The target is a BTB domain-containing protein from Ostreidae.

Target sequence: MFGFQPTKTADNESTKQAVDPGFPETDVTLIVEDQKIHVNKAVLCEHSPVFGTMFMSQFKERSAKEITLVDKKVADVVEFLKSFYPNMNHPINSNNVLQVLPLAHEYQSPLVVTCEDFMIAMCKPDKGLTISTLLDYILAGEKYSLTRFLEAAVEFCANIDYQLLSGKSNSVGPPFAMNISNRSEATIAKPISWKFSEIELKTRFAIAEKRLSLLEKNKGVVLSKKRVPIL

Starting binder sequence: GSSSSRDYIVVDAEDFYEFMEEESGIDSEEYIKRVEELLEGYFFIKDGRLYISEELLEYLEEYLKEKFGFKSFDEFLKAFEDFEKRR

Predicted structure:
Amino acid sequence: MFGFQPTKTADNESTKQAVDPGFPETDVTLIVEDQKIHVNKAVLCEHSPVFGTMFMSQFKERSAKEITLVDKKVADVVEFLKSFYPNMNHPINSNNVLQVLPLAHEYQSPLVVTCEDFMIAMCKPDKGLTISTLLDYILAGEKYSLTRFLEAAVEFCANIDYQLLSGKSNSVGPPFAMNISNRSEATIAKPISWKFSEIELKTRFAIAEKRLSLLEKNKGVVLSKKRVPIL
Amino acid sequence: GSSSSRDYIVVDAEDFYEFMEEESGIDSEEYIKRVEELLEGYFFIKDGRLYISEELLEYLEEYLKEKFGFKSFDEFLKAFEDFEKRR
Repeated sequence: MFGFQPTKTADNESTKQAVDPGFPETDVTLIVEDQKIHVNKAVLCEHSPVFGTMFMSQFKERSAKEITLVDKKVADVVEFLKSFYPNMNHPINSNNVLQVLPLAHEYQSPLVVTCEDFMIAMCKPDKGLTISTLLDYILAGEKYSLTRFLEAAVEFCANIDYQLLSGKSNSVGPPFAMNISNRSEATIAKPISWKFSEIELKTRFAIAEKRLSLLEKNKGVVLSKKRVPIL
Repeated sequence: GSSSSRDYIVVDAEDFYEFMEEESGIDSEEYIKRVEELLEGYFFIKDGRLYISEELLEYLEEYLKEKFGFKSFDEFLKAFEDFEKRR
């Protein structure tokens, strides 16, 4: 019996969703938004201890080869799976890092480290990271406790002009205008000033500390530590 | 305006600049203004007085310990008050 090879239906724009990536020799089905994604139990269990526990808790339903993932978007789940499945050549990038990170965190995936490494690598002047995207990364770093990224981001922010970082550089008009126009279609493009206002005090203080340190270096100043034990 | 929920430690701004300059050997006025802008309503100068939010104290304490060797914020504040009495 020659197995029919699953064919990808990633087609023209008329097809909104080629949901099933077509992984080989699947044995479990994920139900996401009433759509079926056929996966390999072993791949998921090896990658994620949460899936390992989830499959164990379904033991009394051995005939149940379907697991529903509630409150998940199918596109996000597919992107997550592609990012860790072997032989997919589907790297974390600027388009998917914030899409994958929430699921990677929820499922205790090693991709959390991969996402953090990518975000750290973007904290360089030649990467073209916009202020708006940088702030999105910082808010995600705070939410998911990406400590290594936050350290790199603090250093990067310390070299950015405050007016740019805060979104106040060209506030000649009253700020209430942003209050009026909020929301709707520009949901992915919240104003820089709103994103900056949501940053935690701990991160703001760390940026301030780093700016002071840079200022000291640029002036050739050495701080006195009168109370530090010597000898 | 509506941020009346914050409690502040309030000190004379000029005395604070002079004290920090004695402790660090650095002109602190520019440095404090750089901190003020990032911390907004948590740390600011108004009418010659420096307002330090109580929410900021744990971070400020760690900074003072690391940079200046104070054992606590209370030790720092006592040293500052002693400095003010000498003037």

All structures and binding effects here are computed and would need confirming by experiment.

## Candidate 1: S24I and L56I

In silico, S24I with L56I should sharply lower affinity relative to the starting design, our initial template. Binder Leu56, in helix 3, rests against target Leu201 and Phe205, whereas isoleucine reaches only Leu201. Binder residue 24 skims the target either way, and binder Glu40 loses its salt bridge to target Arg204. Either edit could be responsible, and neither is kept.

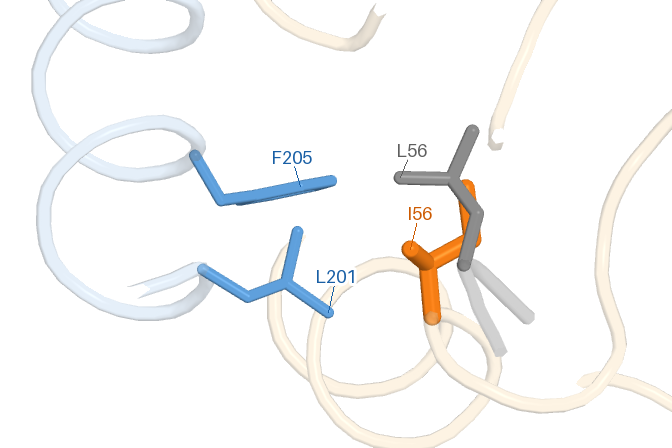
L56I beside target Leu201 and Phe205, with the old side chain gray, the new one orange and target residues blue. Each close-up shows one of several predicted models, with close polar atoms joined by dashes; the text follows the consensus of the predictions, so the two can differ.

## Candidate 2: E37P and L38I

Predicted binding with E37P and L38I improves. In binder helix 2, Pro37 still leans on target Tyr162, though the backbone hydrogen bond goes. Ile38 gives up target Tyr162 and Phe196 but nestles against Arg204, Ile207 and Arg211. Binder Val35 and Leu39 now reach target Ala208, and binder Arg34 meets target Leu215, suggesting that the pair seats the helix more snugly. This becomes the template.

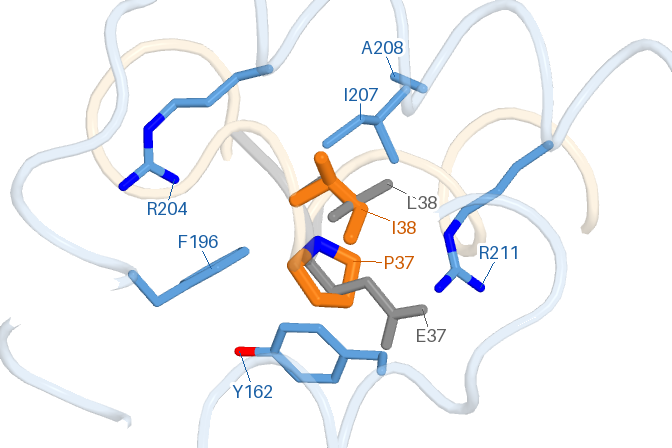
E37P and L38I among target Tyr162, Phe196, Arg204, Ile207 and Arg211.

## Candidate 3: I26T and L60R

Given I26T and L60R, the model would expect greatly diminished binding. Binder Ile26, in a loop, lies against target Val221 and Leu223, while binder Leu60 grazes target Phe205. The candidate cannot be placed reliably, so its contacts are unknown, but polar groups plausibly suit these greasy surfaces poorly. The template stays.

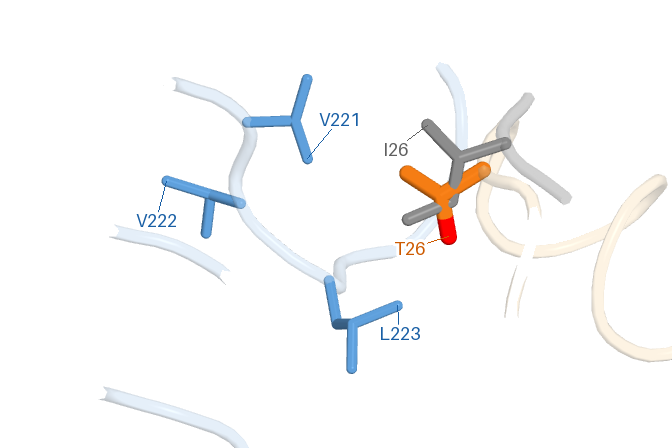
I26T, overlaid on the template's pose, near target Val221, Val222 and Leu223.

## Candidate 4: E22Q and E40R

Modelled binding after E22Q and E40R is weaker. Binder residue 22 has no lasting contact in either form. Binder Glu40, in the loop after helix 2, touches target Phe196 and pairs with Arg204; arginine instead meets target Val172, perhaps repelled by Arg204. Binder Ile38 also loses its backbone hydrogen bond to that target arginine. Both edits are dropped.

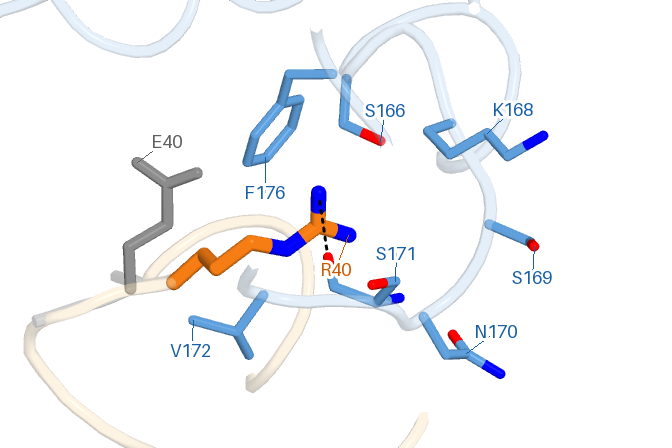
E40R near target Ser166, Lys168, Val172 and Phe176.

## Candidate 5: E22D and L39F

Swapped into the template, E22D and L39F leave predicted binding about the same. Binder Asp22 only brushes target Lys226. Phe39 keeps the leucine's contacts with target Arg204, Phe205 and Ala208 and adds Leu201, so there seems to be room for a ring without evident benefit. The template is unchanged.

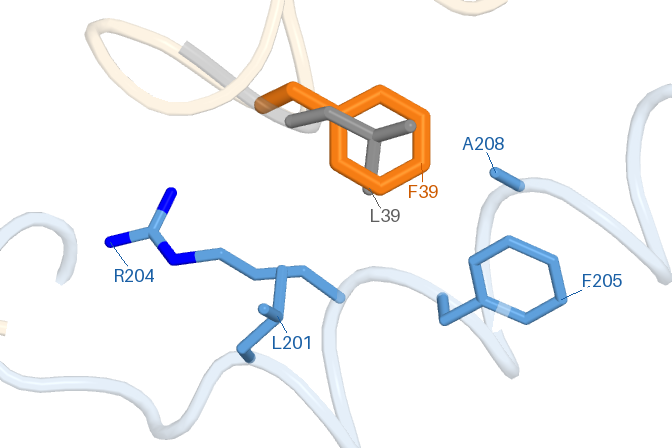
L39F with target Leu201, Arg204, Phe205 and Ala208.

## Candidate 6: E40N and E66D

In silico, E40N with E66D should lower affinity. Binder Asn40 hydrogen-bonds to target Lys168 but forfeits the Arg204 salt bridge and the Phe196 contact. Shortening binder Glu66 withdraws a like charge from target Glu209, which ought to help, so the lost bridge is the likelier cause. Neither edit is kept.

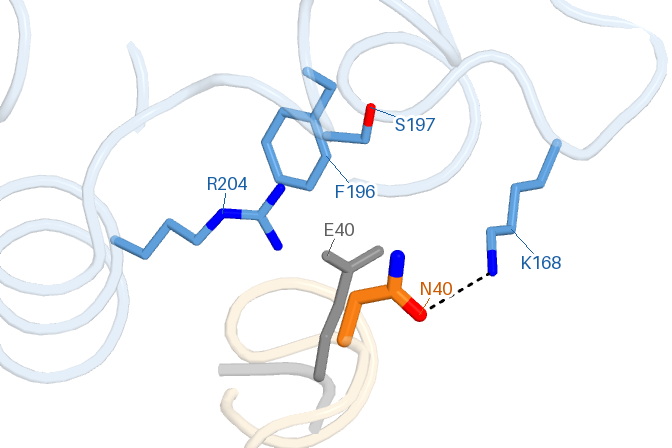
E40N among target Lys168, Phe196, Ser197 and Arg204.

## Candidate 7: Y63F and K67R

Computed binding with Y63F and K67R improves. In binder helix 3, Phe63 retains target Leu212 but lets go of Phe205 and Glu209. Arg67 preserves the lysine's salt bridge to target Glu216 and its main-chain bond to Lys225. It also hydrogen-bonds to the target's Leu223 backbone and touches Ser224, plausibly because guanidinium offers more donors and a broader face. Binder Glu23 gains a salt bridge to target Lys225, and binder Glu40 a hydrogen bond to target Tyr162. Both edits enter the template, their separate shares unknown.

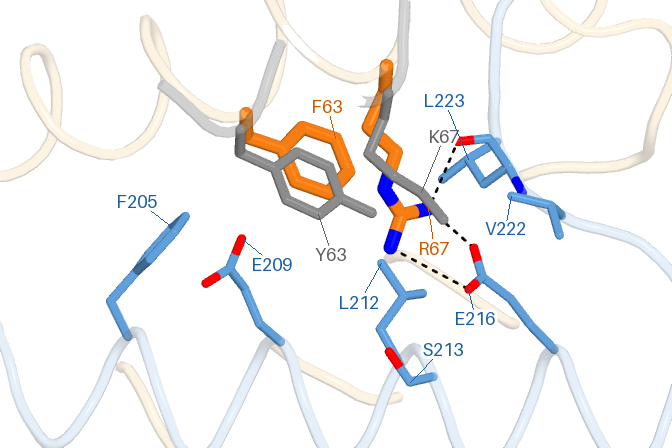
Y63F and K67R near target Phe205, Glu209, Leu212, Glu216 and Leu223.

## Candidate 8: F63I and R67H

Given F63I and R67H, the model would expect much poorer binding. No trustworthy arrangement of the complex emerges. Histidine, shorter and mostly neutral, is unlikely to replace binder Arg67's bridge to target Glu216, and isoleucine may cover target Leu212 less well than the ring does. The template stands.

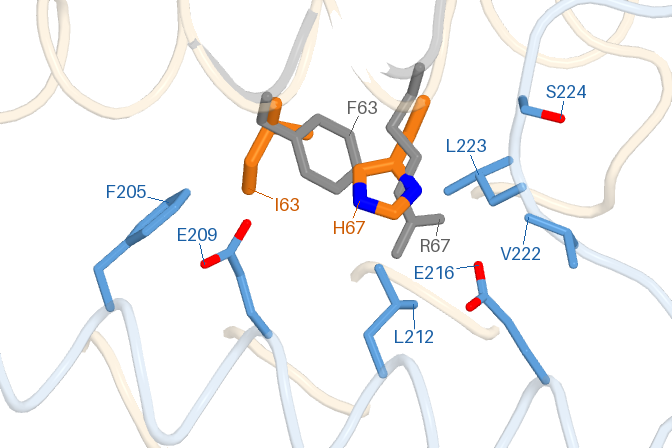
F63I and R67H, overlaid on the template's pose, near target Leu212, Glu216, Leu223 and Ser224.

## Candidate 9: E23N and Y59L

Predicted binding after E23N and Y59L is far weaker. In binder helix 1, Glu23 has a salt bridge to target Lys225 and a main-chain hydrogen bond to Lys226; asparagine trades both for contact with target Val228. In helix 3, Leu59 meets target Leu201, Lys202 and Phe205, as tyrosine does. Suspicion therefore falls on the lost acid, though it is not tested alone. Both edits are discarded.

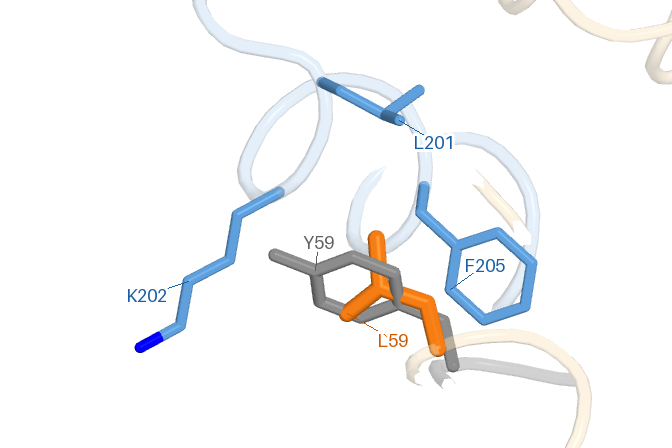
Y59L beside target Leu201, Lys202 and Phe205.

## Candidate 10: Y59L and F70Y

Swapped into the template, Y59L and F70Y hardly alter modelled binding. Binder Leu59 keeps target Leu201 and Phe205 while losing Lys202, and binder loop residue 70 makes no persistent contact with either ring. Leucine thus looks adequate at 59, strengthening the case against E23N. The template is retained.

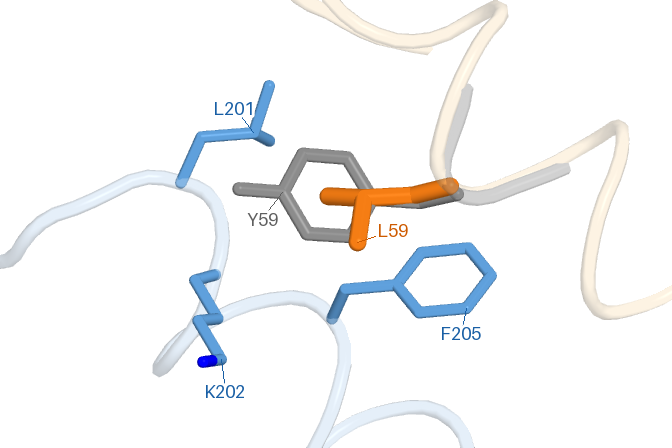
Y59L with target Leu201, Lys202 and Phe205.

## Candidate 11: S28I and L56V

In silico, S28I with L56V should reduce affinity. Binder Ile28, in helix 2, engages target Leu223 more fully than serine, and Val56 still reaches target Leu201 and Phe205, so the local contacts do not explain the decline. The losses lie elsewhere: binder Tyr31 leaves target Glu216, and binder Glu40 leaves target Tyr162 and Phe196. Neither edit goes forward.

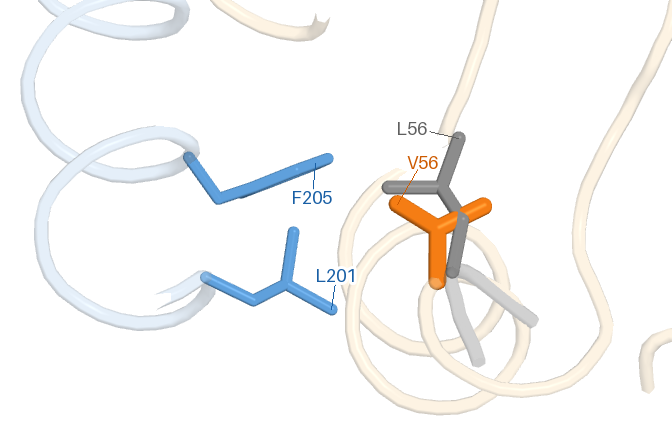
L56V beside target Leu201 and Phe205.

## Candidate 12: L39F and L56F

Predicted binding with L39F and L56F holds roughly level. Binder Phe39 again adds target Leu201, while binder Phe56 keeps Leu201 but loses Phe205. Gain and loss may cancel on this hydrophobic patch. The template keeps its leucines.

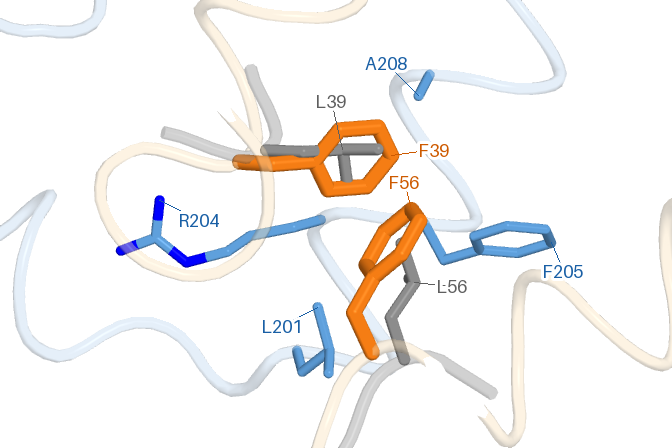
L39F and L56F with target Leu201, Arg204, Phe205 and Ala208.

## Candidate 13: Y59F and F68I

Given Y59F and F68I, the model would expect severely diminished binding. Binder Phe59 preserves the tyrosine's partners. Binder Phe68, in helix 3, lies along target Leu223, Ser224 and Lys225, which isoleucine merely skims, and binder Glu23 loses its bonds to target Lys225 and Lys226. The ring at 68 may steady this target loop for Glu23. The template stays.

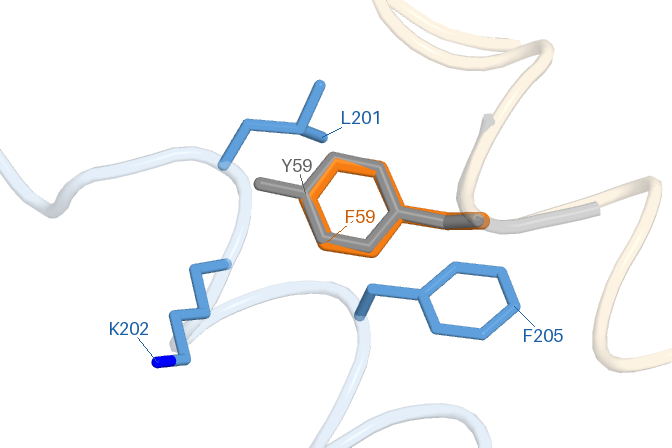
Y59F beside target Leu201, Lys202 and Phe205.

## Candidate 14: S2R and S24E

Computed binding after S2R and S24E is weaker. Binder residue 2 makes no stable contact before or after. In helix 1, Ser24 lightly touches the target loop, and glutamate only grazes target Lys225 and Arg227 despite their opposite charge. Binder Glu22 and Glu23 lose their bonds to the loop, suggesting that the longer neighbour disturbs it. Both edits are dropped.

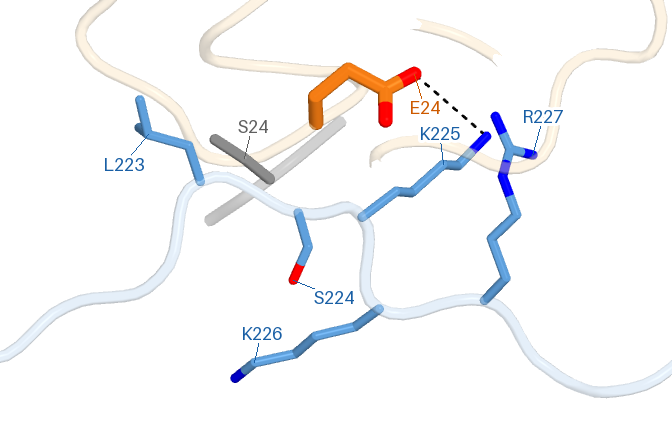
S24E along the target stretch from Leu223 to Arg227.

## Candidate 15: S24F and Y59L

Swapped into the template, S24F and Y59L impair predicted binding. Binder Leu59 keeps the tyrosine's contacts. Phe24 settles against target Lys225, but binder Glu23 again loses its bonds to the loop, and binder Ile26 leaves target Val221. Since Y59L is tolerated in candidate 10, bulk at 24 is the likelier problem. Neither edit is kept.

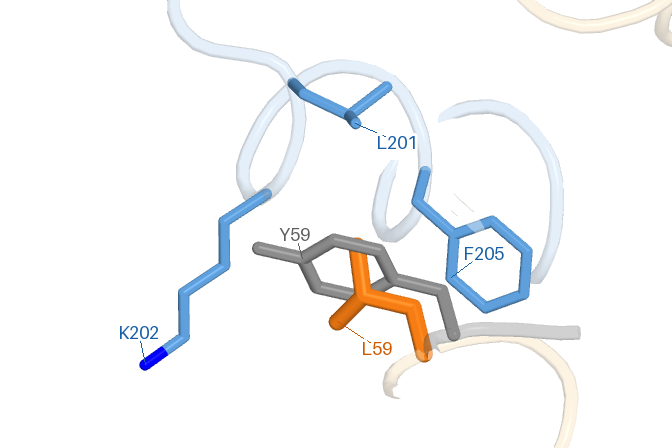
Y59L near target Leu201, Lys202 and Phe205.

## What the predictions favor

The best design carries E37P, L38I, Y63F and K67R, and is predicted to bind far better than the start.

Final sequence: GSSSSRDYIVVDAEDFYEFMEEESGIDSEEYIKRVEPILEGYFFIKDGRLYISEELLEYLEEFLKERFGFKSFDEFLKAFEDFEKRR

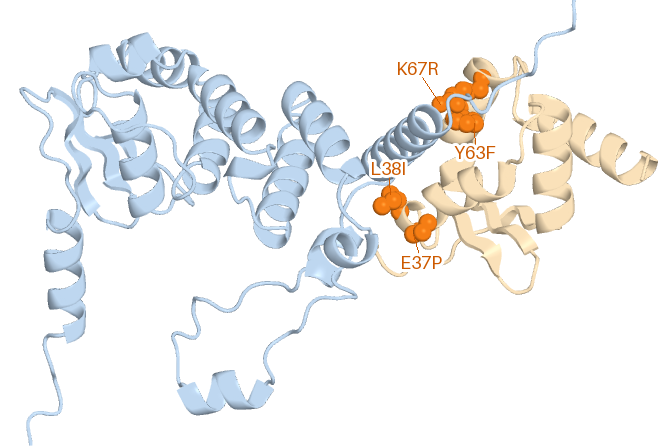
The whole final complex, target pale blue and binder pale orange, with side chains that differ from the start as orange spheres.

Along the target helix from Leu201 to Leu215, the predictions favor a largely hydrophobic surface, supplied by binder Tyr31, Val35, Ile38, Leu39, Tyr42, Leu56, Tyr59 and Phe63, with Pro37 against target Tyr162. Phenylalanine at 39 or 56 and leucine at 59 appear tolerated without gain. Charge pairs flank this surface: binder Glu40 with target Arg204, binder Arg67 with target Glu216, and binder Glu30 with target Lys219.

At the target loop from Val221 to Lys226, they favor a binder with an acid at 23, a small residue at 24, a hydrophobe at 26, arginine at 67 and an aromatic ring at 68. They argue against enlarging 24, removing the acid at 23 or 40, or putting a beta-branched residue at 56 or 68, and against the pairs I26T with L60R and F63I with R67H. Because the edits all come in pairs, each single-position preference remains an inference.